# Editing an antibody against adenosylmethionine decarboxylase

The starting design was an antibody Fv set against helices and loops of a gammaproteobacterial adenosylmethionine decarboxylase.

Target: MMSKQKPSGVSSTDDYFLIKDGVEYSGAHLLIDLWGASRLDDRPYIEEVLKHCVTACHATLLHIHLHQFSESGGISGVAVLAESHISVHTWPERNYAAFDVFMCGAATPSNAPAVLNKAFRPSELKVKEVLRGYKEDG

Starting design: VH: QVQLVQSGAEVKKPGASVKVSCKASGYTFTGYDMEWVRQAPRQGLEWMGEIGYGSGNARLNQKFKDRVTMTRDTSTSTVYMELSSLRSEDTAVYYCARFDSETDLDYWGQGTLVTVSS VL: DIVMTQTPLSLSVTPGQPASISCRSSQSLDMSEEYTFLYWYLHKPGQPPQLLIYEASNRASGVPDRFSGSGSGTDFTLKISRVEAEDVGVYYCMQGLKGPPTFGGGTKVEIK

Here is the predicted structure of the unmutated complex.
Amino acid sequence: MMSKQKPSGVSSTDDYFLIKDGVEYSGAHLLIDLWGASRLDDRPYIEEVLKHCVTACHATLLHIHLHQFSESGGISGVAVLAESHISVHTWPERNYAAFDVFMCGAATPSNAPAVLNKAFRPSELKVKEVLRGYKEDG
Amino acid sequence: QVQLVQSGAEVKKPGASVKVSCKASGYTFTGYDMEWVRQAPRQGLEWMGEIGYGSGNARLNQKFKDRVTMTRDTSTSTVYMELSSLRSEDTAVYYCARFDSETDLDYWGQGTLVTVSS
Amino acid sequence: DIVMTQTPLSLSVTPGQPASISCRSSQSLDMSEEYTFLYWYLHKPGQPPQLLIYEASNRASGVPDRFSGSGSGTDFTLKISRVEAEDVGVYYCMQGLKGPPTFGGGTKVEIK
Repeated sequence: MMSKQKPSGVSSTDDYFLIKDGVEYSGAHLLIDLWGASRLDDRPYIEEVLKHCVTACHATLLHIHLHQFSESGGISGVAVLAESHISVHTWPERNYAAFDVFMCGAATPSNAPAVLNKAFRPSELKVKEVLRGYKEDG
Repeated sequence: QVQLVQSGAEVKKPGASVKVSCKASGYTFTGYDMEWVRQAPRQGLEWMGEIGYGSGNARLNQKFKDRVTMTRDTSTSTVYMELSSLRSEDTAVYYCARFDSETDLDYWGQGTLVTVSS
Repeated sequence: DIVMTQTPLSLSVTPGQPASISCRSSQSLDMSEEYTFLYWYLHKPGQPPQLLIYEASNRASGVPDRFSGSGSGTDFTLKISRVEAEDVGVYYCMQGLKGPPTFGGGTKVEIK
């Protein structure tokens, strides 16, 4: 049998599942909170920030849709990726935004928090990582 | 090619207001935030706030929030910073700077000296 | 706010000799192994401030390769391998990790 090693963090199958600490999973899901952030009602800006996140995470953008609420100016939306998605919901009146970044394959979702921190310059940024498709022992 | 050109020096009395302009050229004005930083004599640089591209909303350093107004005019590619209730401690050079998400404050204006004297 | 401390306050350098400026932050400026929110600026007399280094070690466009930045966490260094007359001015570090962004106190570089 010819020994062919896949890159670190990618499973031995071609379904783009990943390996962390010996366990397969489909992707990493980052739940990101931005407190004390600015420009949370700036729809064109948020669209460009999402595009920068996609590039920084080495992902492929398929489509972006952002809805802006007339009363608050808040934004709810999603960037659809070949590797899954990035979603956003903002509360400009609270200077708070929630992002989630879900990516599979060779993408690097861990780069998204830095892009968001630069773009919105929050006083506090919190990240929680959840592995999806995680299946240990059954 | 990116240029930020600020209005000229001003001399003001305590209690007055000053409005500094910053005219941008050489890039797509509506794609970047504009930020304001000042430096008083013998002191460091101090961030005052930013004004965003979209709605034109400002985010202000808490130290100044009751005295600073930031506005813009997209038709002239110009940002304004107005500081009210001036004190002698507000004597400083005031800079505008373009914010880029990769390089942060990458291009700066030449500075505007504001002198507050009784 | 994150406190940025620069040393020395001033340098007097013979042309062609190296210079080194230190910047320390009150907390880590790293967000991941790839991103460090430390920036260096030069303010020459009569000119706007100029970005030299972004993200601790990347030279901005048009900045000569005699300028180099290094460091991570809380300790950062700007080096000039051969100081030239046009390098005279005040050098500042800045953190962009947490709002509000904050600057070091500056290091004045002069030619002997």

All structures and binding changes here were predicted, not measured. H: and L: mark the antibody's heavy and light chains, target residues have no prefix, and numbering is sequential along each chain.

Acidic side chains met three basic target residues: H:Asp33 paired with Arg39, H:Glu35 and H:Asp104 with Arg121, and L:Glu55 with Lys118. In CDR-H2, H:Ser55 and H:Asn57 hydrogen-bonded to Asp41, while CDR-L1 lay against the helix carrying Ala114 and Asn117.

## Proline at H:101, alanine at L:96

Proline in place of H:Ser101, with alanine in place of L:Gly96, weakened predicted binding. The original CDR3 residues had only grazed Lys118 and Asn117, respectively, and the variant could not be placed reliably. Both edits restricted the backbone, perhaps unfavorably. The start remained the incumbent, the best design so far.

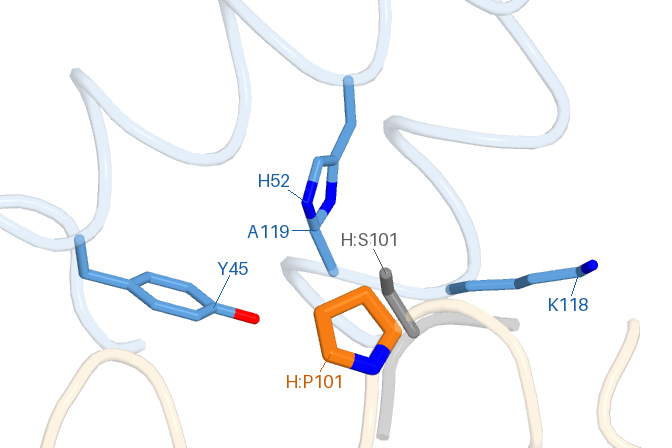
Proline in place of H:Ser101 near His52 and Lys118, with the old side chain gray, the new orange and target residues blue. Throughout, dashed lines are the polar contacts of just the one model drawn; the description keeps to bonds found in a majority of the models.

## Isoleucine at H:57, tyrosine at H:105

Predicted affinity decreased with isoleucine in place of H:Asn57 and tyrosine in place of H:Leu105. No dependable pose emerged. Isoleucine could not reproduce the hydrogen bond to Asp41, though enlarging a CDR-H3 residue that had skimmed Arg121 may also have hurt.

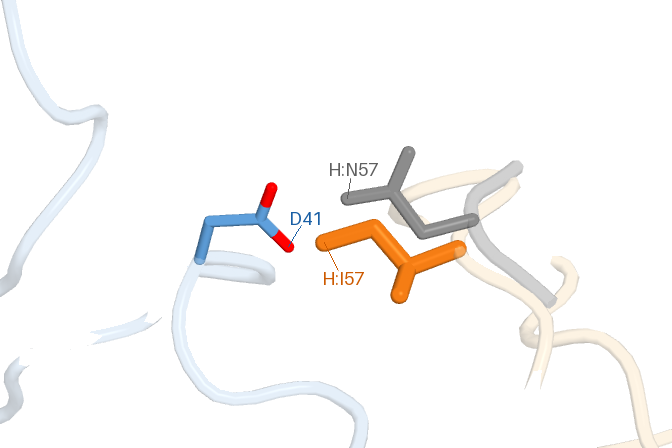
Isoleucine in place of H:Asn57 near Asp41, overlaid on the incumbent's pose.

## Phenylalanine at H:57, aspartate at L:99

A variant with phenylalanine in place of H:Asn57 and aspartate in place of L:Gly99 was less likely to bind, by the model. Its placement was uncertain. Asp41 again lost a polar partner, but the glycine's backbone hydrogen bond to Pro122 might have suffered too.

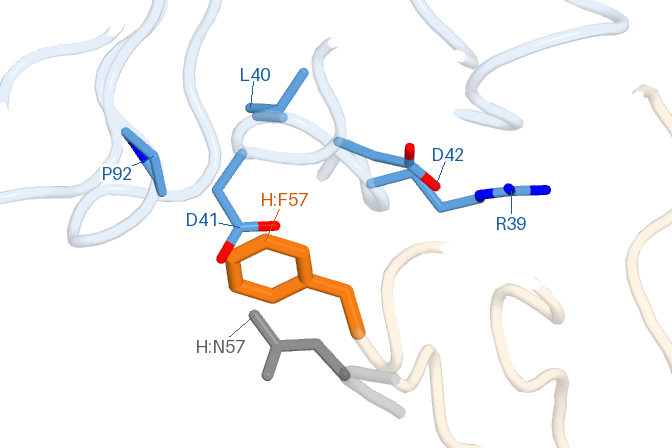
Phenylalanine in place of H:Asn57 near Asp41 and Asp42, overlaid on the incumbent's pose.

## Serine at H:33, leucine at H:52

Predicted binding was far weaker with serine in place of H:Asp33 and leucine in place of H:Gly52. The glycine had made no consistent contact, whereas the CDR-H1 aspartate had paired with Arg39. Losing that salt bridge was a plausible cause, with no trustworthy pose to check.

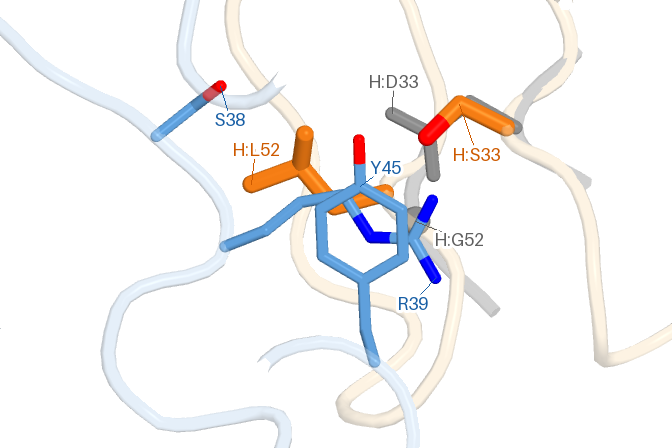
Serine in place of H:Asp33 and leucine in place of H:Gly52 near Arg39, overlaid on the incumbent's pose.

## Lysine at H:54, asparagine at H:55

Lysine in place of H:Gly54, alongside asparagine in place of H:Ser55, was predicted to be deleterious. The variant found no convincing pose. Although lysine complemented the nearby acids, the edits may have disturbed hydrogen bonds from the glycine backbone to Asp42 and the serine to Asp41.

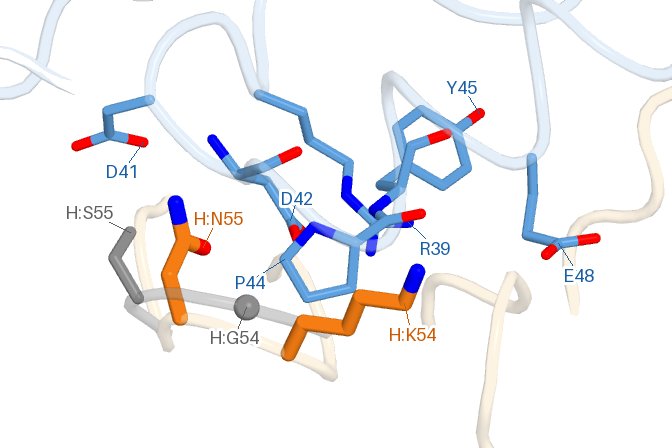
Lysine in place of H:Gly54 and asparagine in place of H:Ser55 near Asp41 and Asp42, overlaid on the incumbent's pose.

## Arginine at H:53, leucine at H:101

Arginine in place of H:Tyr53, with leucine in place of H:Ser101, strengthened predicted binding. The tyrosine had leaned on Arg39; the arginine lay against Tyr45, while Arg39 engaged H:Glu50 and H:Phe99. Leucine nestled against His52, Lys118 and Ala119, probably burying surface that serine could not reach. Neither edit could be credited alone, and both entered the new incumbent.

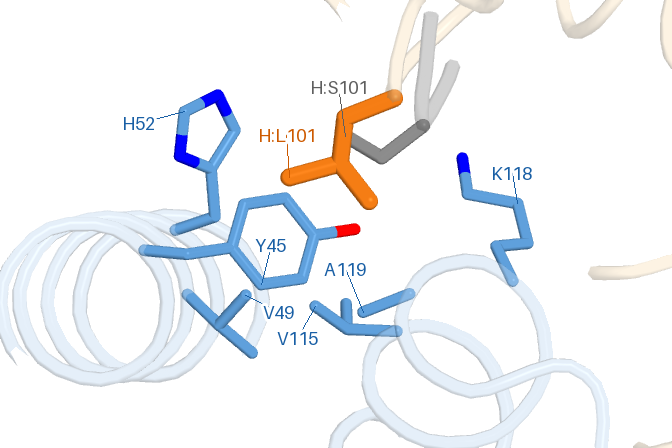
Leucine in place of H:Ser101 near His52, Lys118 and Ala119.

## Glutamate at L:101

Glutamate in place of L:Pro101 was predicted to be neutral. This CDR-L3 position kept its contact with Arg121 and added a salt bridge. However, H:Glu50 and H:Arg59 lost hydrogen bonds, and H:Arg59 approached the like-charged Arg121, possibly cancelling the gain. The incumbent stayed.

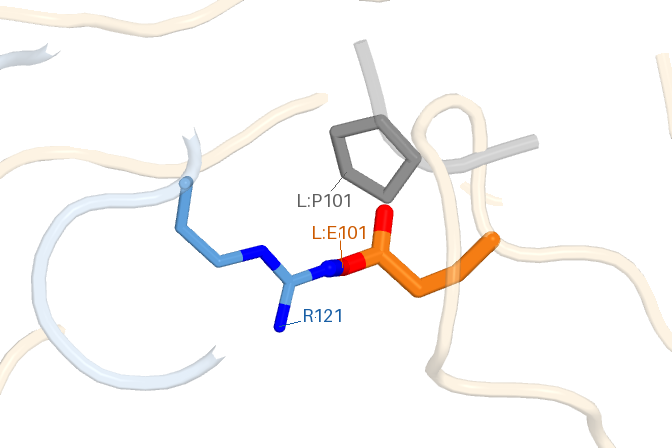
Glutamate in place of L:Pro101 beside Arg121.

## Threonine at H:55, alanine at L:99

Predicted affinity hardly moved with threonine in place of H:Ser55 and alanine in place of L:Gly99. Like the incumbent's serine, threonine only brushed the Asp41 loop. Alanine traded the backbone bond to Pro122 for contact with Arg121. Neither edit was kept.

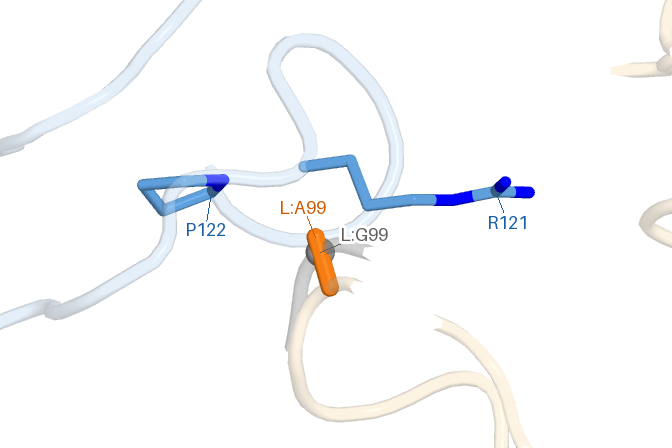
Alanine in place of L:Gly99 near Arg121 and Pro122.

## Phenylalanine at L:31, aspartate at L:34

Phenylalanine in place of L:Met31 and aspartate in place of L:Glu34 left predicted binding about the same. In CDR-L1, the ring retained methionine's helix contacts and reached Leu125, while the shorter acid let go of Lys4 and Asn111. Gains and losses may have balanced, and the incumbent stood.

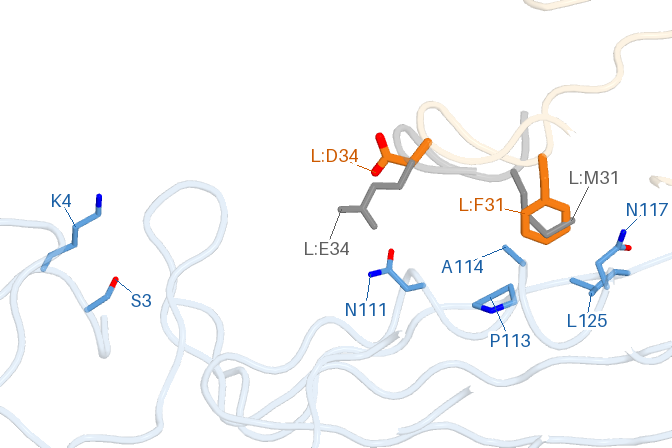
Phenylalanine in place of L:Met31 and aspartate in place of L:Glu34 near Asn111, Ala114 and Leu125.

## Leucine at H:59, glutamate at H:99

With leucine in place of H:Arg59 and glutamate in place of H:Phe99, predicted affinity decreased. Leucine lacked arginine's hydrogen bonds to the Gly36 and Arg121 backbones. Glutamate exchanged aromatic contact with Arg39 and Arg121 for a salt bridge to Arg121. The pose shifted and H:Asp104 lost its own bridge there, suggesting that the extra acid added little.

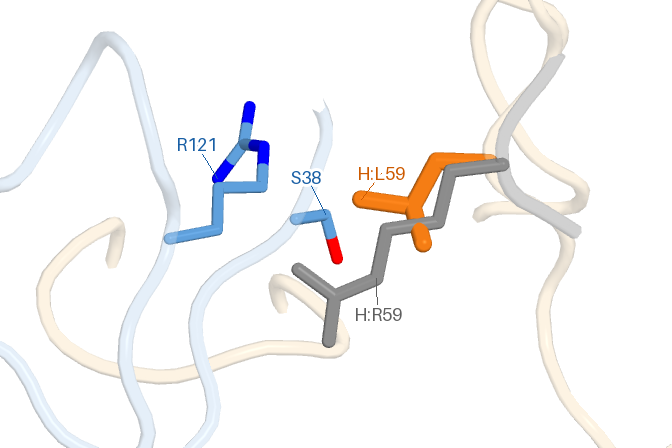
Leucine in place of H:Arg59 near Ser38 and Arg121, with the incumbent overlaid on the new pose.

## Phenylalanine at H:52

Phenylalanine in place of H:Gly52 was predicted to be beneficial. Where glycine had offered no side chain, the ring rested against Arg39, and aromatic faces generally suit arginine's flat, charged tip. This apparently outweighed H:Glu50 losing its bonds to Ser38 and Arg39. The variant became the incumbent.

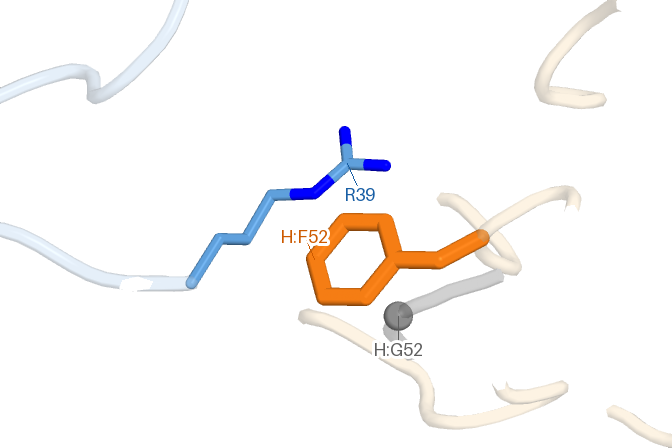
Phenylalanine in place of H:Gly52 beside Arg39.

## Serine at H:33, leucine in place of H:Phe52

Serine in place of H:Asp33 and leucine in place of H:Phe52 made binding less likely, by the model. In a shifted pose, leucine touched Arg39 and Tyr45, but serine merely grazed Tyr45. Arg39 had lost both an acid and an aromatic partner, and either loss could have mattered.

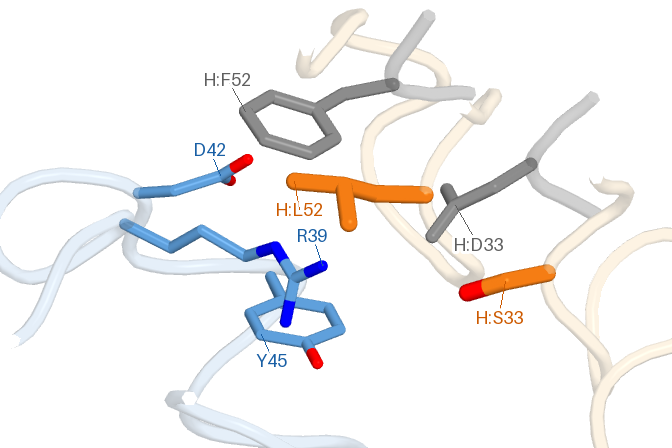
Serine in place of H:Asp33 and leucine in place of H:Phe52 near Arg39 and Tyr45.

## Glutamine at H:55, isoleucine at L:99

Predicted affinity increased with glutamine in place of H:Ser55 and isoleucine in place of L:Gly99. Neither old residue had firmly engaged the target in the incumbent. The longer glutamine hydrogen-bonded to Asp41, and isoleucine settled against Arg121, which also regained H:Phe99 and H:Asp104 as partners. Extra reach may have helped at either site, and both edits were carried forward.

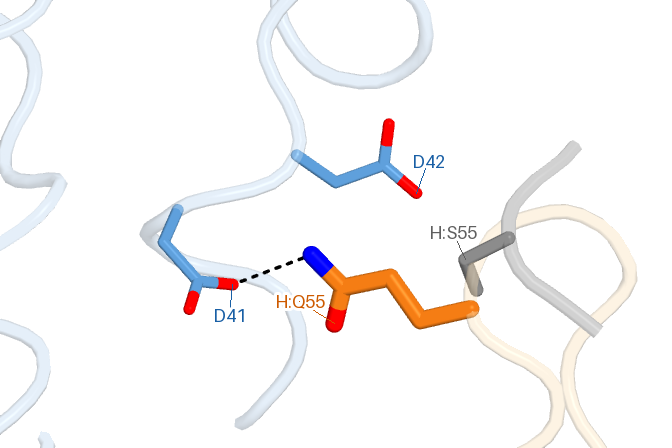
Glutamine in place of H:Ser55 near Asp41 and Asp42.

## Alanine at H:99, histidine at L:35

Alanine in place of H:Phe99, with histidine in place of L:Tyr35, sharply weakened predicted binding. Alanine gave up the ring's contacts with Lys118 and Arg121, probably leaving a gap. Histidine hydrogen-bonded to Asn111 but lost tyrosine's contact with Ala56, so it may have shared the blame.

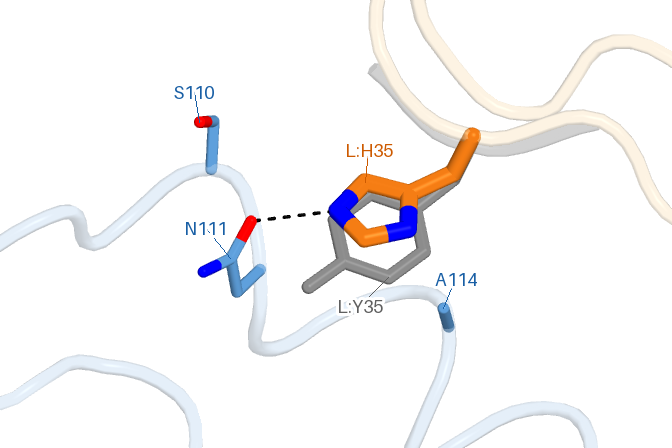
Histidine in place of L:Tyr35 near Asn111 and Ala114, with the incumbent overlaid on the new pose.

## Aspartate at H:35, tyrosine at H:104

Aspartate in place of H:Glu35 and tyrosine in place of H:Asp104 were together predicted to be deleterious. The shorter acid scarcely reached its former partner Arg121. Tyrosine hydrogen-bonded to Arg121 but could not replace the salt bridges to it and Lys118. A regained bridge from L:Glu55 to Lys118 apparently did not compensate.

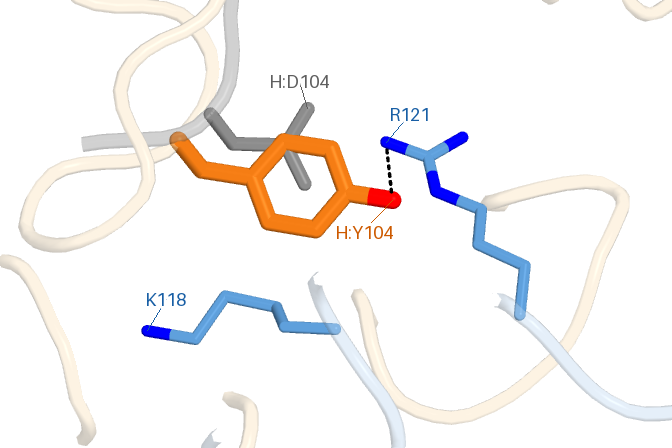
Tyrosine in place of H:Asp104 near Lys118 and Arg121.

## The final design and what the predictions favored

The best design carried H:Phe52, H:Arg53, H:Gln55, H:Leu101 and L:Ile99. Its interface was confidently modelled, and its predicted binding was far stronger than the start's.

Final design: VH: QVQLVQSGAEVKKPGASVKVSCKASGYTFTGYDMEWVRQAPRQGLEWMGEIFRGQGNARLNQKFKDRVTMTRDTSTSTVYMELSSLRSEDTAVYYCARFDLETDLDYWGQGTLVTVSS VL: DIVMTQTPLSLSVTPGQPASISCRSSQSLDMSEEYTFLYWYLHKPGQPPQLLIYEASNRASGVPDRFSGSGSGTDFTLKISRVEAEDVGVYYCMQGLKIPPTFGGGTKVEIK

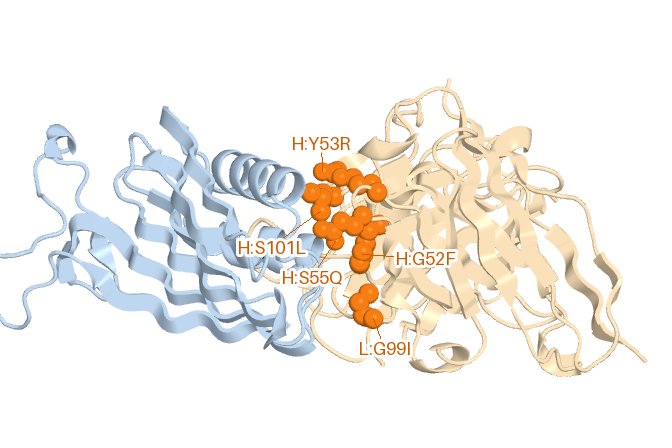
The final complex, with the target pale blue, the binder pale orange and side chains differing from the start as orange spheres.

The predictions favored surrounding Arg39, Lys118 and Arg121 with both acids and nonpolar bulk. H:Asp33, H:Glu35, H:Glu50 and H:Asp104 supplied charge, H:Phe52 and H:Phe99 aromatic faces, and H:Leu101 and L:Ile99 aliphatic surface. Nearby, H:Gln55 offered Asp41 a hydrogen bond, and H:Arg53 paired with Glu48. Among the retained edits, only H:Phe52 was tested alone.

Paired edits argued against removing or shortening the acids at H:33, H:35 and H:104, giving up either phenylalanine, or placing hydrophobic residues at H:57 or proline at H:101. New contacts were best judged against those they displaced: another salt bridge to Arg121 did not by itself increase predicted affinity.